Student: The binder covers a patch of strands, loops and a little helix on type IV prepilin from Salmonella enterica.

Target: METIQTIITTTENDLSDNGIYDYDGAADMTGTLARSGGLPSTITVVGDADSGSATLLNTWKGALTVEPVAGTDGTNTSFMVTEEEVPADACFQLATGISSAGLTSKISVNGTETDGELAKSDASSQCTADEGGKGTNTLEFTVAG

Starting minibinder: LKIKIKHMKRALVELRKLPDGKEYLVRIFDKDGNPKFAPYSFELKASSDEEAKEKVRELLKDKVDEFEIVNVN

Folding the sequences together gives this model.
Amino acid sequence: METIQTIITTTENDLSDNGIYDYDGAADMTGTLARSGGLPSTITVVGDADSGSATLLNTWKGALTVEPVAGTDGTNTSFMVTEEEVPADACFQLATGISSAGLTSKISVNGTETDGELAKSDASSQCTADEGGKGTNTLEFTVAG
Amino acid sequence: LKIKIKHMKRALVELRKLPDGKEYLVRIFDKDGNPKFAPYSFELKASSDEEAKEKVRELLKDKVDEFEIVNVN
Repeated sequence: METIQTIITTTENDLSDNGIYDYDGAADMTGTLARSGGLPSTITVVGDADSGSATLLNTWKGALTVEPVAGTDGTNTSFMVTEEEVPADACFQLATGISSAGLTSKISVNGTETDGELAKSDASSQCTADEGGKGTNTLEFTVAG
Repeated sequence: LKIKIKHMKRALVELRKLPDGKEYLVRIFDKDGNPKFAPYSFELKASSDEEAKEKVRELLKDKVDEFEIVNVN
């Protein structure tokens, strides 16, 4: 779905200060995103969105976070979107689709990092099967400034 | 490299080698903090796991009382 695309573009548009994401870790950045109000209805806000401390759940009720990532110069010019409890089919579709669309500089599937586009055969091997009808995958999307 | 983190008593530090083999993603989780999925993250230049660990120890010596460093890949 386009939920991750919306989260990436909303973060770039609303949370960047001249290309810099100066937040105090993932809790601050995620809470700020929730406060911004630009999130798709498929995302659950846990807590008071206006507090700046709310957390987010994805469609599958796994954690959804954004976190600033400082480059080697120490400047927060990147951010990473993390989705947890992602089902196997969604993992495959998101990992290959988002990486091939050029929205991200890096992607991680369950800790395996790829620069740029993730090949379909690699996504197939890296995404893990559902357990008891629940997703087991953690996806991380890095967006460079 | 200068990182902006709050002082922590106990942390878990994840090292993840990046595909170019010359950089690592470092994610620092506060073991006593809440929520557990709110790390501080940065990229670090290092050509080996040992160099990366040494640099992390130096960066954190005045910021974290106790930490464990784990390689995740």

What are we judging it by?

Tutor: Computed structures and predicted binding effects alone, since none of these binders has been made or tested. Each step edits the working design, our best so far. Edited residues are the binder's, and the partners they touch are the target's.

Student: We begin with L1E, K17R and E43S. L1 grazes the G71–G74 loop and K17 grazes E113. E43, in strand 3, pairs backbones with A70, rests on G71 and salt-bridges K106. Is binding favoured or disfavoured?

Tutor: Disfavoured, by prediction, with no reliable pose. Serine cannot keep the salt bridge, but any of the edits could be responsible.

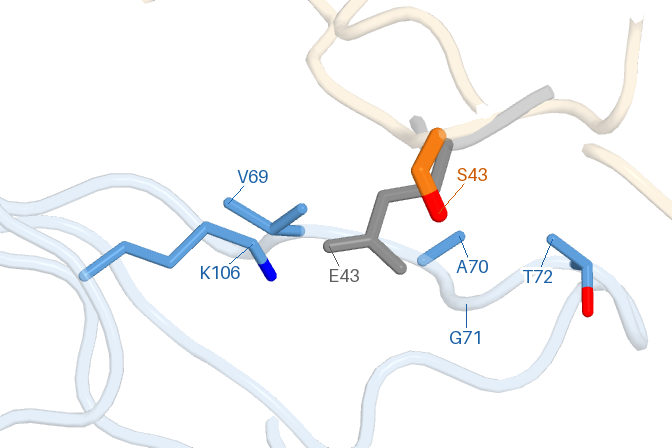
E43S beside target V69–T72 and K106, with the old side chain gray, the new orange and target residues blue. The close-ups each come from a single predicted structure, whose polar contacts are dashed; only those that persist from model to model count as bonds in the text.

Student: Next come K2N, D20N and L59I. Loop residues K2 and D20 brush G74 and D115 respectively; helix residue L59 has no steady partner. Gain, loss or no change?

Tutor: A predicted gain, so this becomes the working design. Contacts at these positions stay the same and don't explain it, though N20 may ease repulsion from target D115.

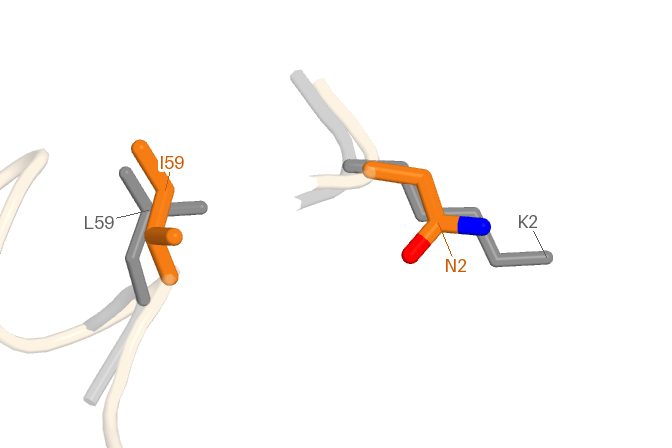
K2N and L59I, with no target residue close enough to draw.

Student: What about R27A, F42P and E43L? R27, in strand 2, salt-bridges E67 and E140 and lies against M80. F42 rests on A70, and E43 bridges to K106. Is the effect positive, negative or null?

Tutor: Strongly negative in the prediction, with no dependable placement. Alanine removes a charge between target acids, and proline may distort the pairing strand.

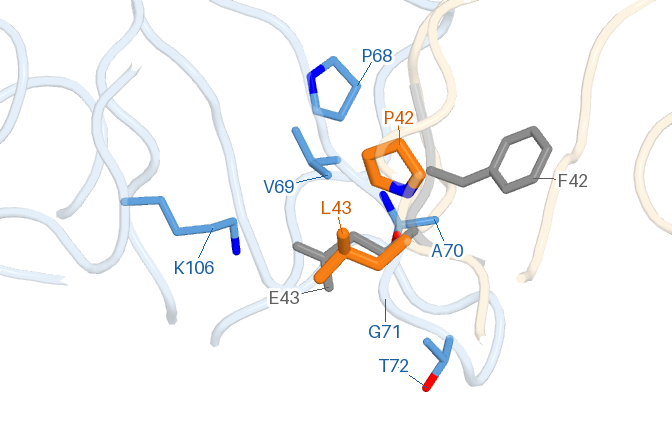
E43L and F42P near target P68–T72 and K106.

Student: Take E23W, E43D and L44M. E23 and L44 skim T72, while E43 meets A70, G71 and K106. Better, worse or the same?

Tutor: Much worse, as modelled, and the pose is uncertain. Aspartate keeps the charge with less reach, but the bulky tryptophan could equally be at fault.

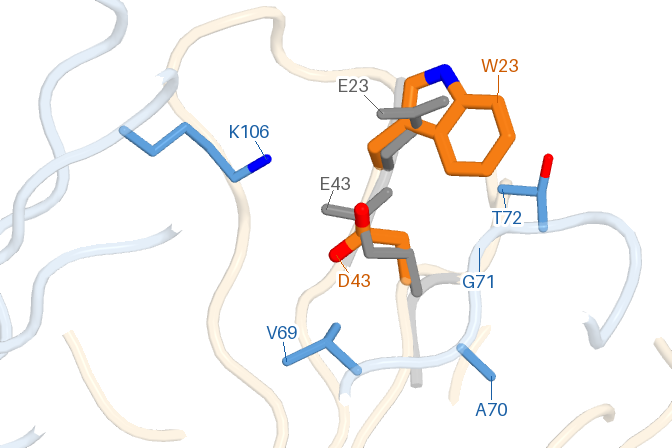
E43D and E23W near target V69–T72 and K106.

Student: How do L1I, P19D and K45Y alter the interaction? L1 now leans on T72 and D73, loop residue P19 on E113–D115, and K45 on T72.

Tutor: It is predicted to diminish, leaving no trustworthy pose. D19 would bring negative charge to an already acidic loop, a plausible source of repulsion.

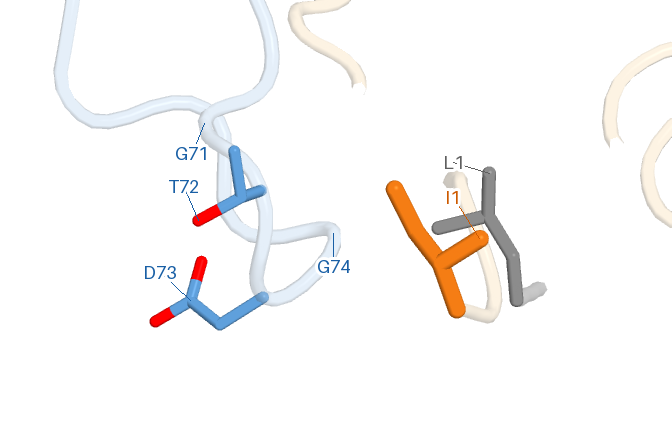
L1I beside target G71–G74.

Student: Now R16Y, A38K and K45V. R16, in strand 1, hydrogen-bonds S108 and salt-bridges E113 and E140. A38 brushes A26, and K45 meets T72. Do these favour binding?

Tutor: They heavily disfavour it in the model, and docking is unresolved. Tyrosine cannot replace arginine's charge pairing, and lysine may crowd a space that suits alanine.

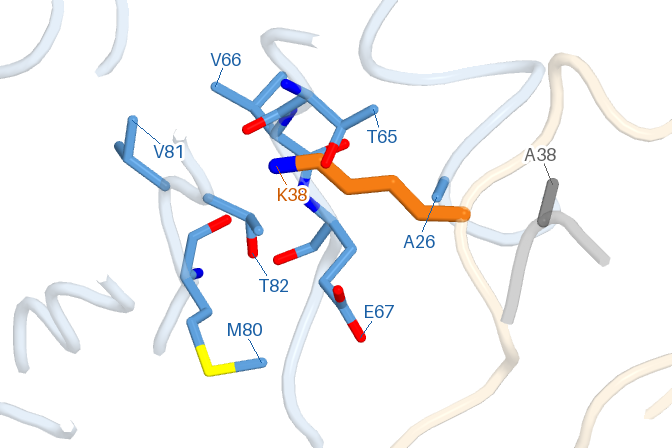
A38K near target A26, T65–E67 and M80–T82.

Student: Gain or loss from R27Q, S41T and F42L? R27 bridges E67 and E140, and F42 covers A70. S41 hydrogen-bonds E67, touches V69 and pairs backbones with A70.

Tutor: A large predicted loss, without a settled pose. Glutamine is polar but uncharged, and threonine's extra methyl may fit poorly where the strands meet.

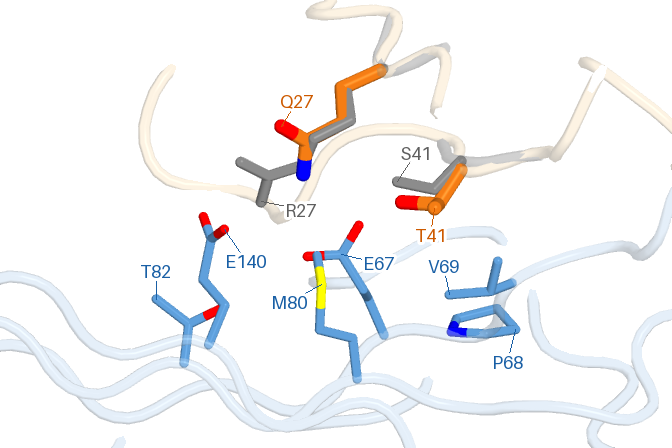
S41T and R27Q near target E67–V69, M80, T82 and E140.

Student: Consider R16Y, P19K and K45N. R16 engages S108, E113 and E140, P19 lies along E113–D115, and K45 touches T72. Positive, negative or null?

Tutor: The computed effect is sharply negative, with contacts unreadable. Lysine might seem suited to that acidic loop, but the set also removes R16's charge and proline's rigidity.

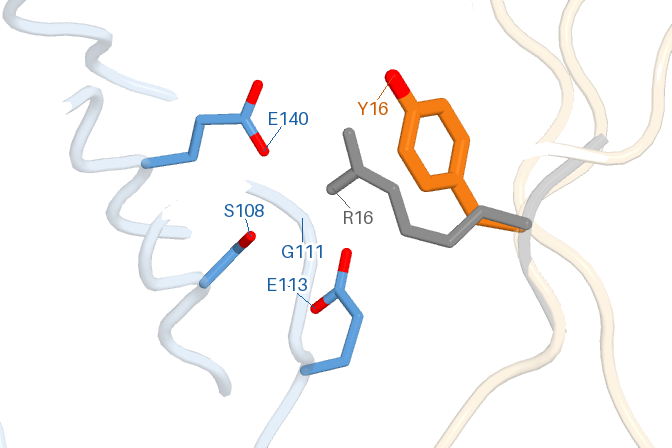
R16Y near target S108, G111, E113 and E140.

Student: Are P19S, R27L and L44F better or worse? P19 sits against E113–D115, R27 against E67, E140 and M80, and L44 just reaches T72.

Tutor: Far worse, by prediction, and no pose is convincing. Leucine could suit M80, but would presumably leave the neighbouring acids without a partner.

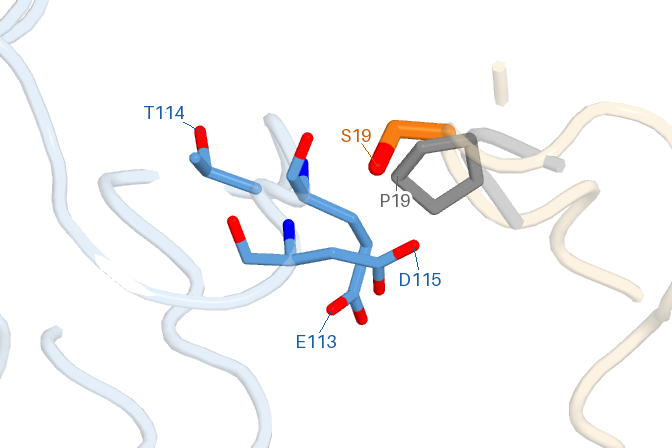
P19S beside target E113–D115.

Student: What do I3V, P39A and E43L do to the interaction? I3 rests on G74, P39 now only grazes G25 and A26, and E43 meets A70, G71 and K106.

Tutor: They greatly enhance it in the model, and are carried forward. V3 only brushes G74, and A39 skims D24 and G25. L43 keeps the A70 backbone bond and G71 contact without the salt bridge, so that bridge looks dispensable. The contacts don't explain the gain, but E43L's earlier setback probably owed more to its companions.

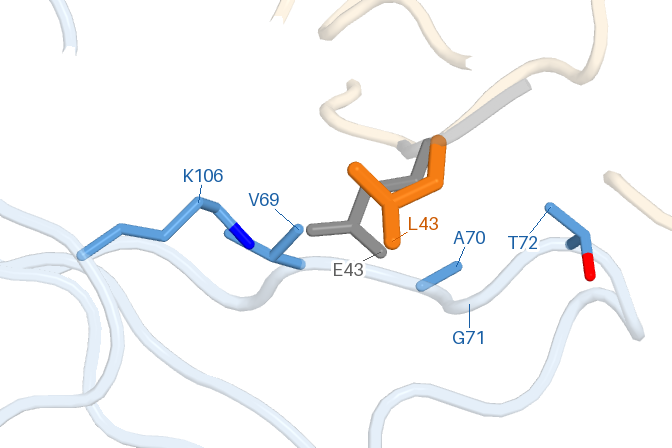
E43L beside target V69–T72 and K106.

Student: Then N34D, F37Y and I59L. N34 and I59 lack steady partners, while loop residue F37 spreads over A26, A27, T30, T55 and T65. Favoured or disfavoured?

Tutor: Neither, the prediction suggests, so the working design stands. Y37 keeps those partners except T30, and D34 and L59 make no lasting contact. The site apparently tolerates the added hydroxyl.

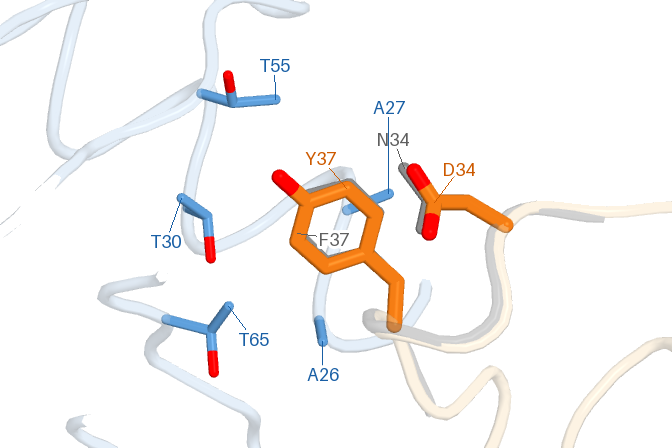
F37Y and N34D, with target A26, A27, T30, T55 and T65.

Student: Gain or loss from L25G, R27E and K45R? L25 and R27 share M80, R27 also bridges E67 and E140, and K45 touches T72.

Tutor: A heavy predicted loss, with the binder's position in doubt. Glutamate likely repels both acids, while glycine strips away the hydrophobic cover for M80.

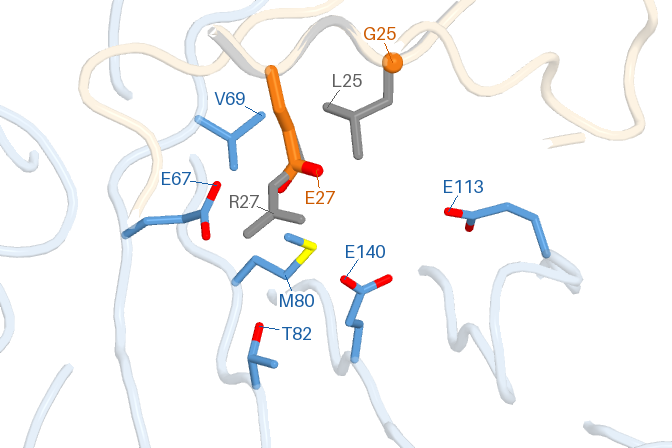
R27E and L25G near target E67, V69, M80, T82, E113 and E140.

Student: What is the effect of A39V, F42Y and K45L? A39 skims D24 and G25, F42 lies on A70, and K45 on T72.

Tutor: Strongly negative, as computed, with no secure pose. All sit in strand 3, so its pairing may be disturbed, but the old contacts identify no culprit.

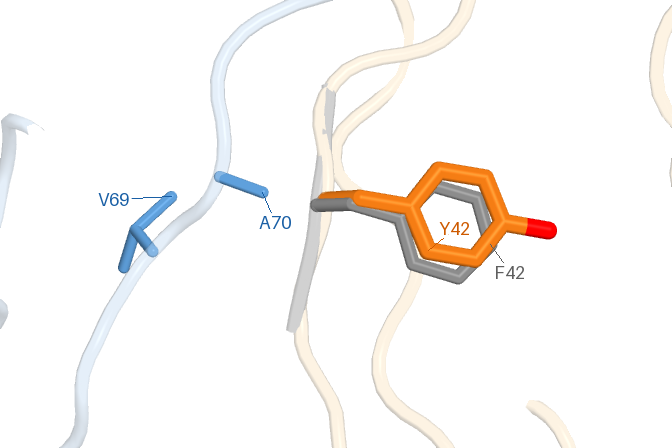
F42Y beside target V69 and A70.

Student: Are K6A, P19L and A38G better or worse? K6 salt-bridges D24, P19 meets E113–D115, and A38 now shares a backbone hydrogen bond with A26.

Tutor: Predicted to be much worse, and the arrangement is unclear. Losing proline and adding glycine may loosen the contacting loops; K6's share is unknown.

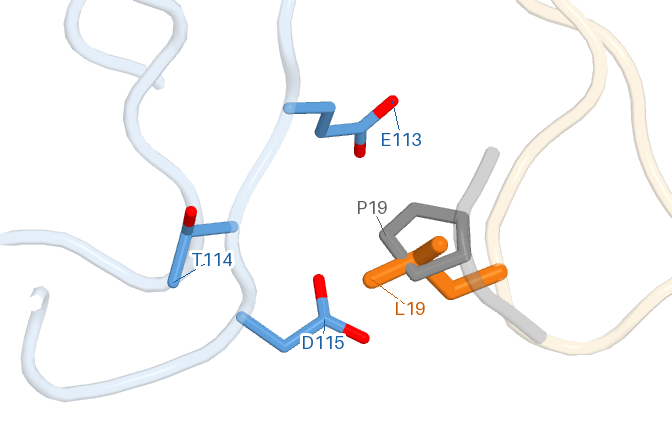
P19L beside target E113–D115.

Student: How do N2Y, S41K and F42L alter things? N2 brushes D73 and G74, S41 meets E67, V69 and A70, and F42 covers A70.

Tutor: The modelled interaction is greatly diminished, with no credible pose. Lysine could attract E67, yet, like threonine, may be too large here. Both came with F42L, however, so the cause stays open.

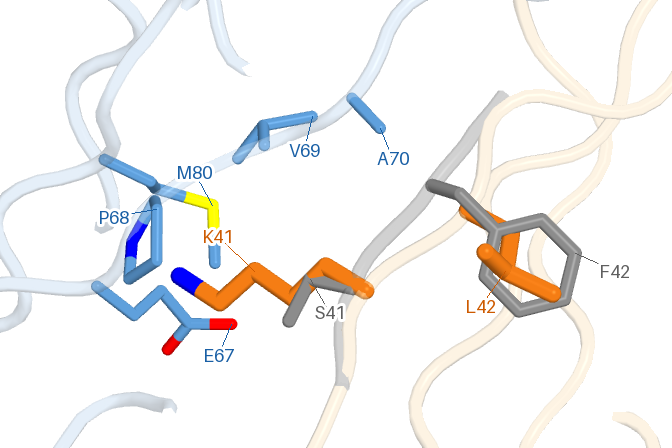
S41K and F42L near target E67–A70 and M80.

Student: Do K6G, R27W and F42M favour binding? K6 pairs with D24, R27 with E67 and E140 beside M80, and F42 rests on A70.

Tutor: They strongly disfavour it, by prediction, and placement is unreliable. Tryptophan brings bulk without charge, again suggesting that this acidic site wants arginine.

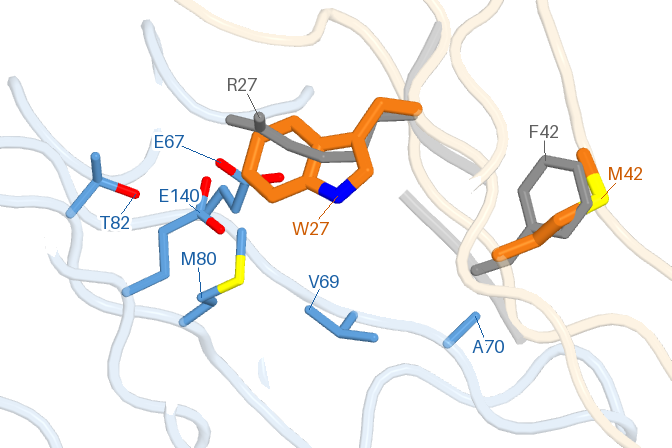
R27W and F42M near target E67, V69, A70, M80, T82 and E140.

Student: Gain or loss from L18Y, L25V and A38W? L18 lies against K106 and E113, L25 against M80, and A38's backbone bonds to A26.

Tutor: A large computed loss, without a clear pose. The aromatic rings may crowd the interface, and valine may fall short of M80.

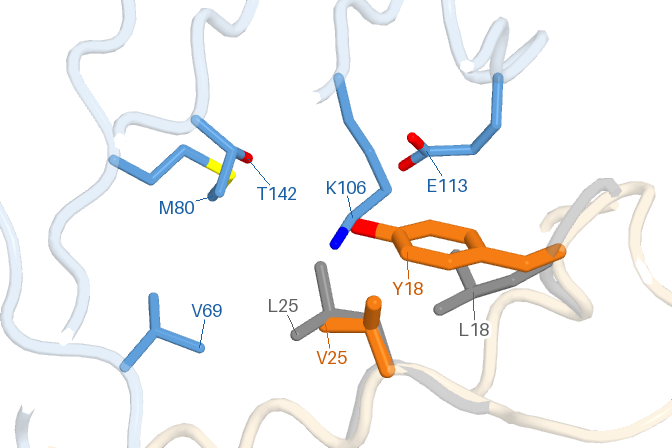
L18Y and L25V near target V69, M80, K106, E113 and T142.

Student: And F37Q, A39L and L43E? F37 covers A26, A27, T30, T55 and T65, A39 skims D24 and G25, and L43 meets A70 and G71. Positive, negative or null?

Tutor: Positive in the prediction, so we keep them. Q37 retains only A26 and A27, L39 still skims D24 and G25, and E43 recovers the K106 salt bridge. Elsewhere, binder N73 gains a hydrogen bond to target G111's backbone, while binder K6 loses its bridge to D24. The restored charge pair may help, but no edit is isolated.

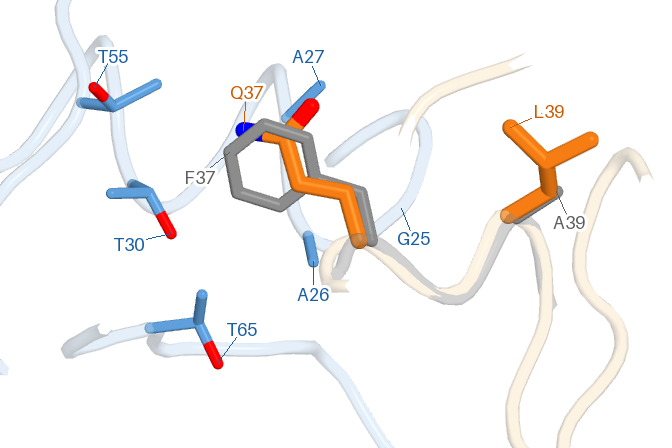
F37Q and A39L near target G25–A27, T30, T55 and T65.

Student: Which design is best overall?

Tutor: That one, predicted to bind far better than the start, with a confidently modelled interface. It carries K2N, I3V, D20N, F37Q, P39L and L59I.

Final sequence: LNVKIKHMKRALVELRKLPNGKEYLVRIFDKDGNPKQALYSFELKASSDEEAKEKVREILKDKVDEFEIVNVN

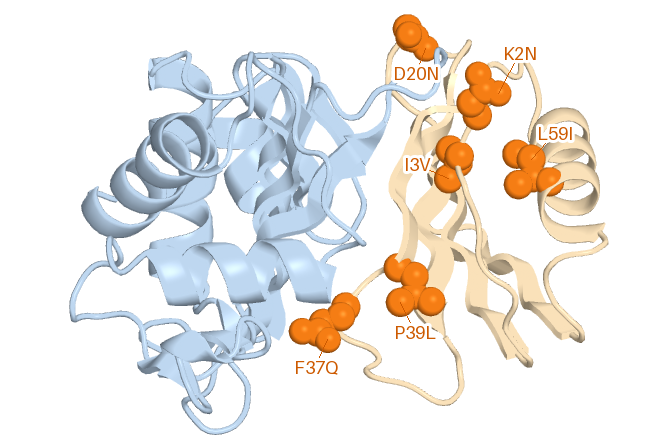
The final complex, target pale blue and binder pale orange, with side chains that differ from the start as orange spheres.

Student: So what does this target want?

Tutor: The predictions favour arginines at binder positions 16 and 27, facing target E113, E140 and E67. They favour strand pairing with target A70 through binder S41 and position 43, with a small hydroxyl at 41 for target E67 and phenylalanine at 42. Position 43 accepts leucine or glutamate, the latter reaching target K106.

Around that core, they favour binder L25 on target M80, L18 and rigid P19 along the target's K106 and E113–D115, small A38 against target A26, and K45 on target T72. Binder K36 adds a salt bridge to target E84, while positions 37 and 39 allow some variety.

Avoid removing either arginine, adding acids opposite target acids, breaking the pairing strand, or enlarging binder residues 38 and 41. Since edits always come in groups, each of these preferences remains an inference.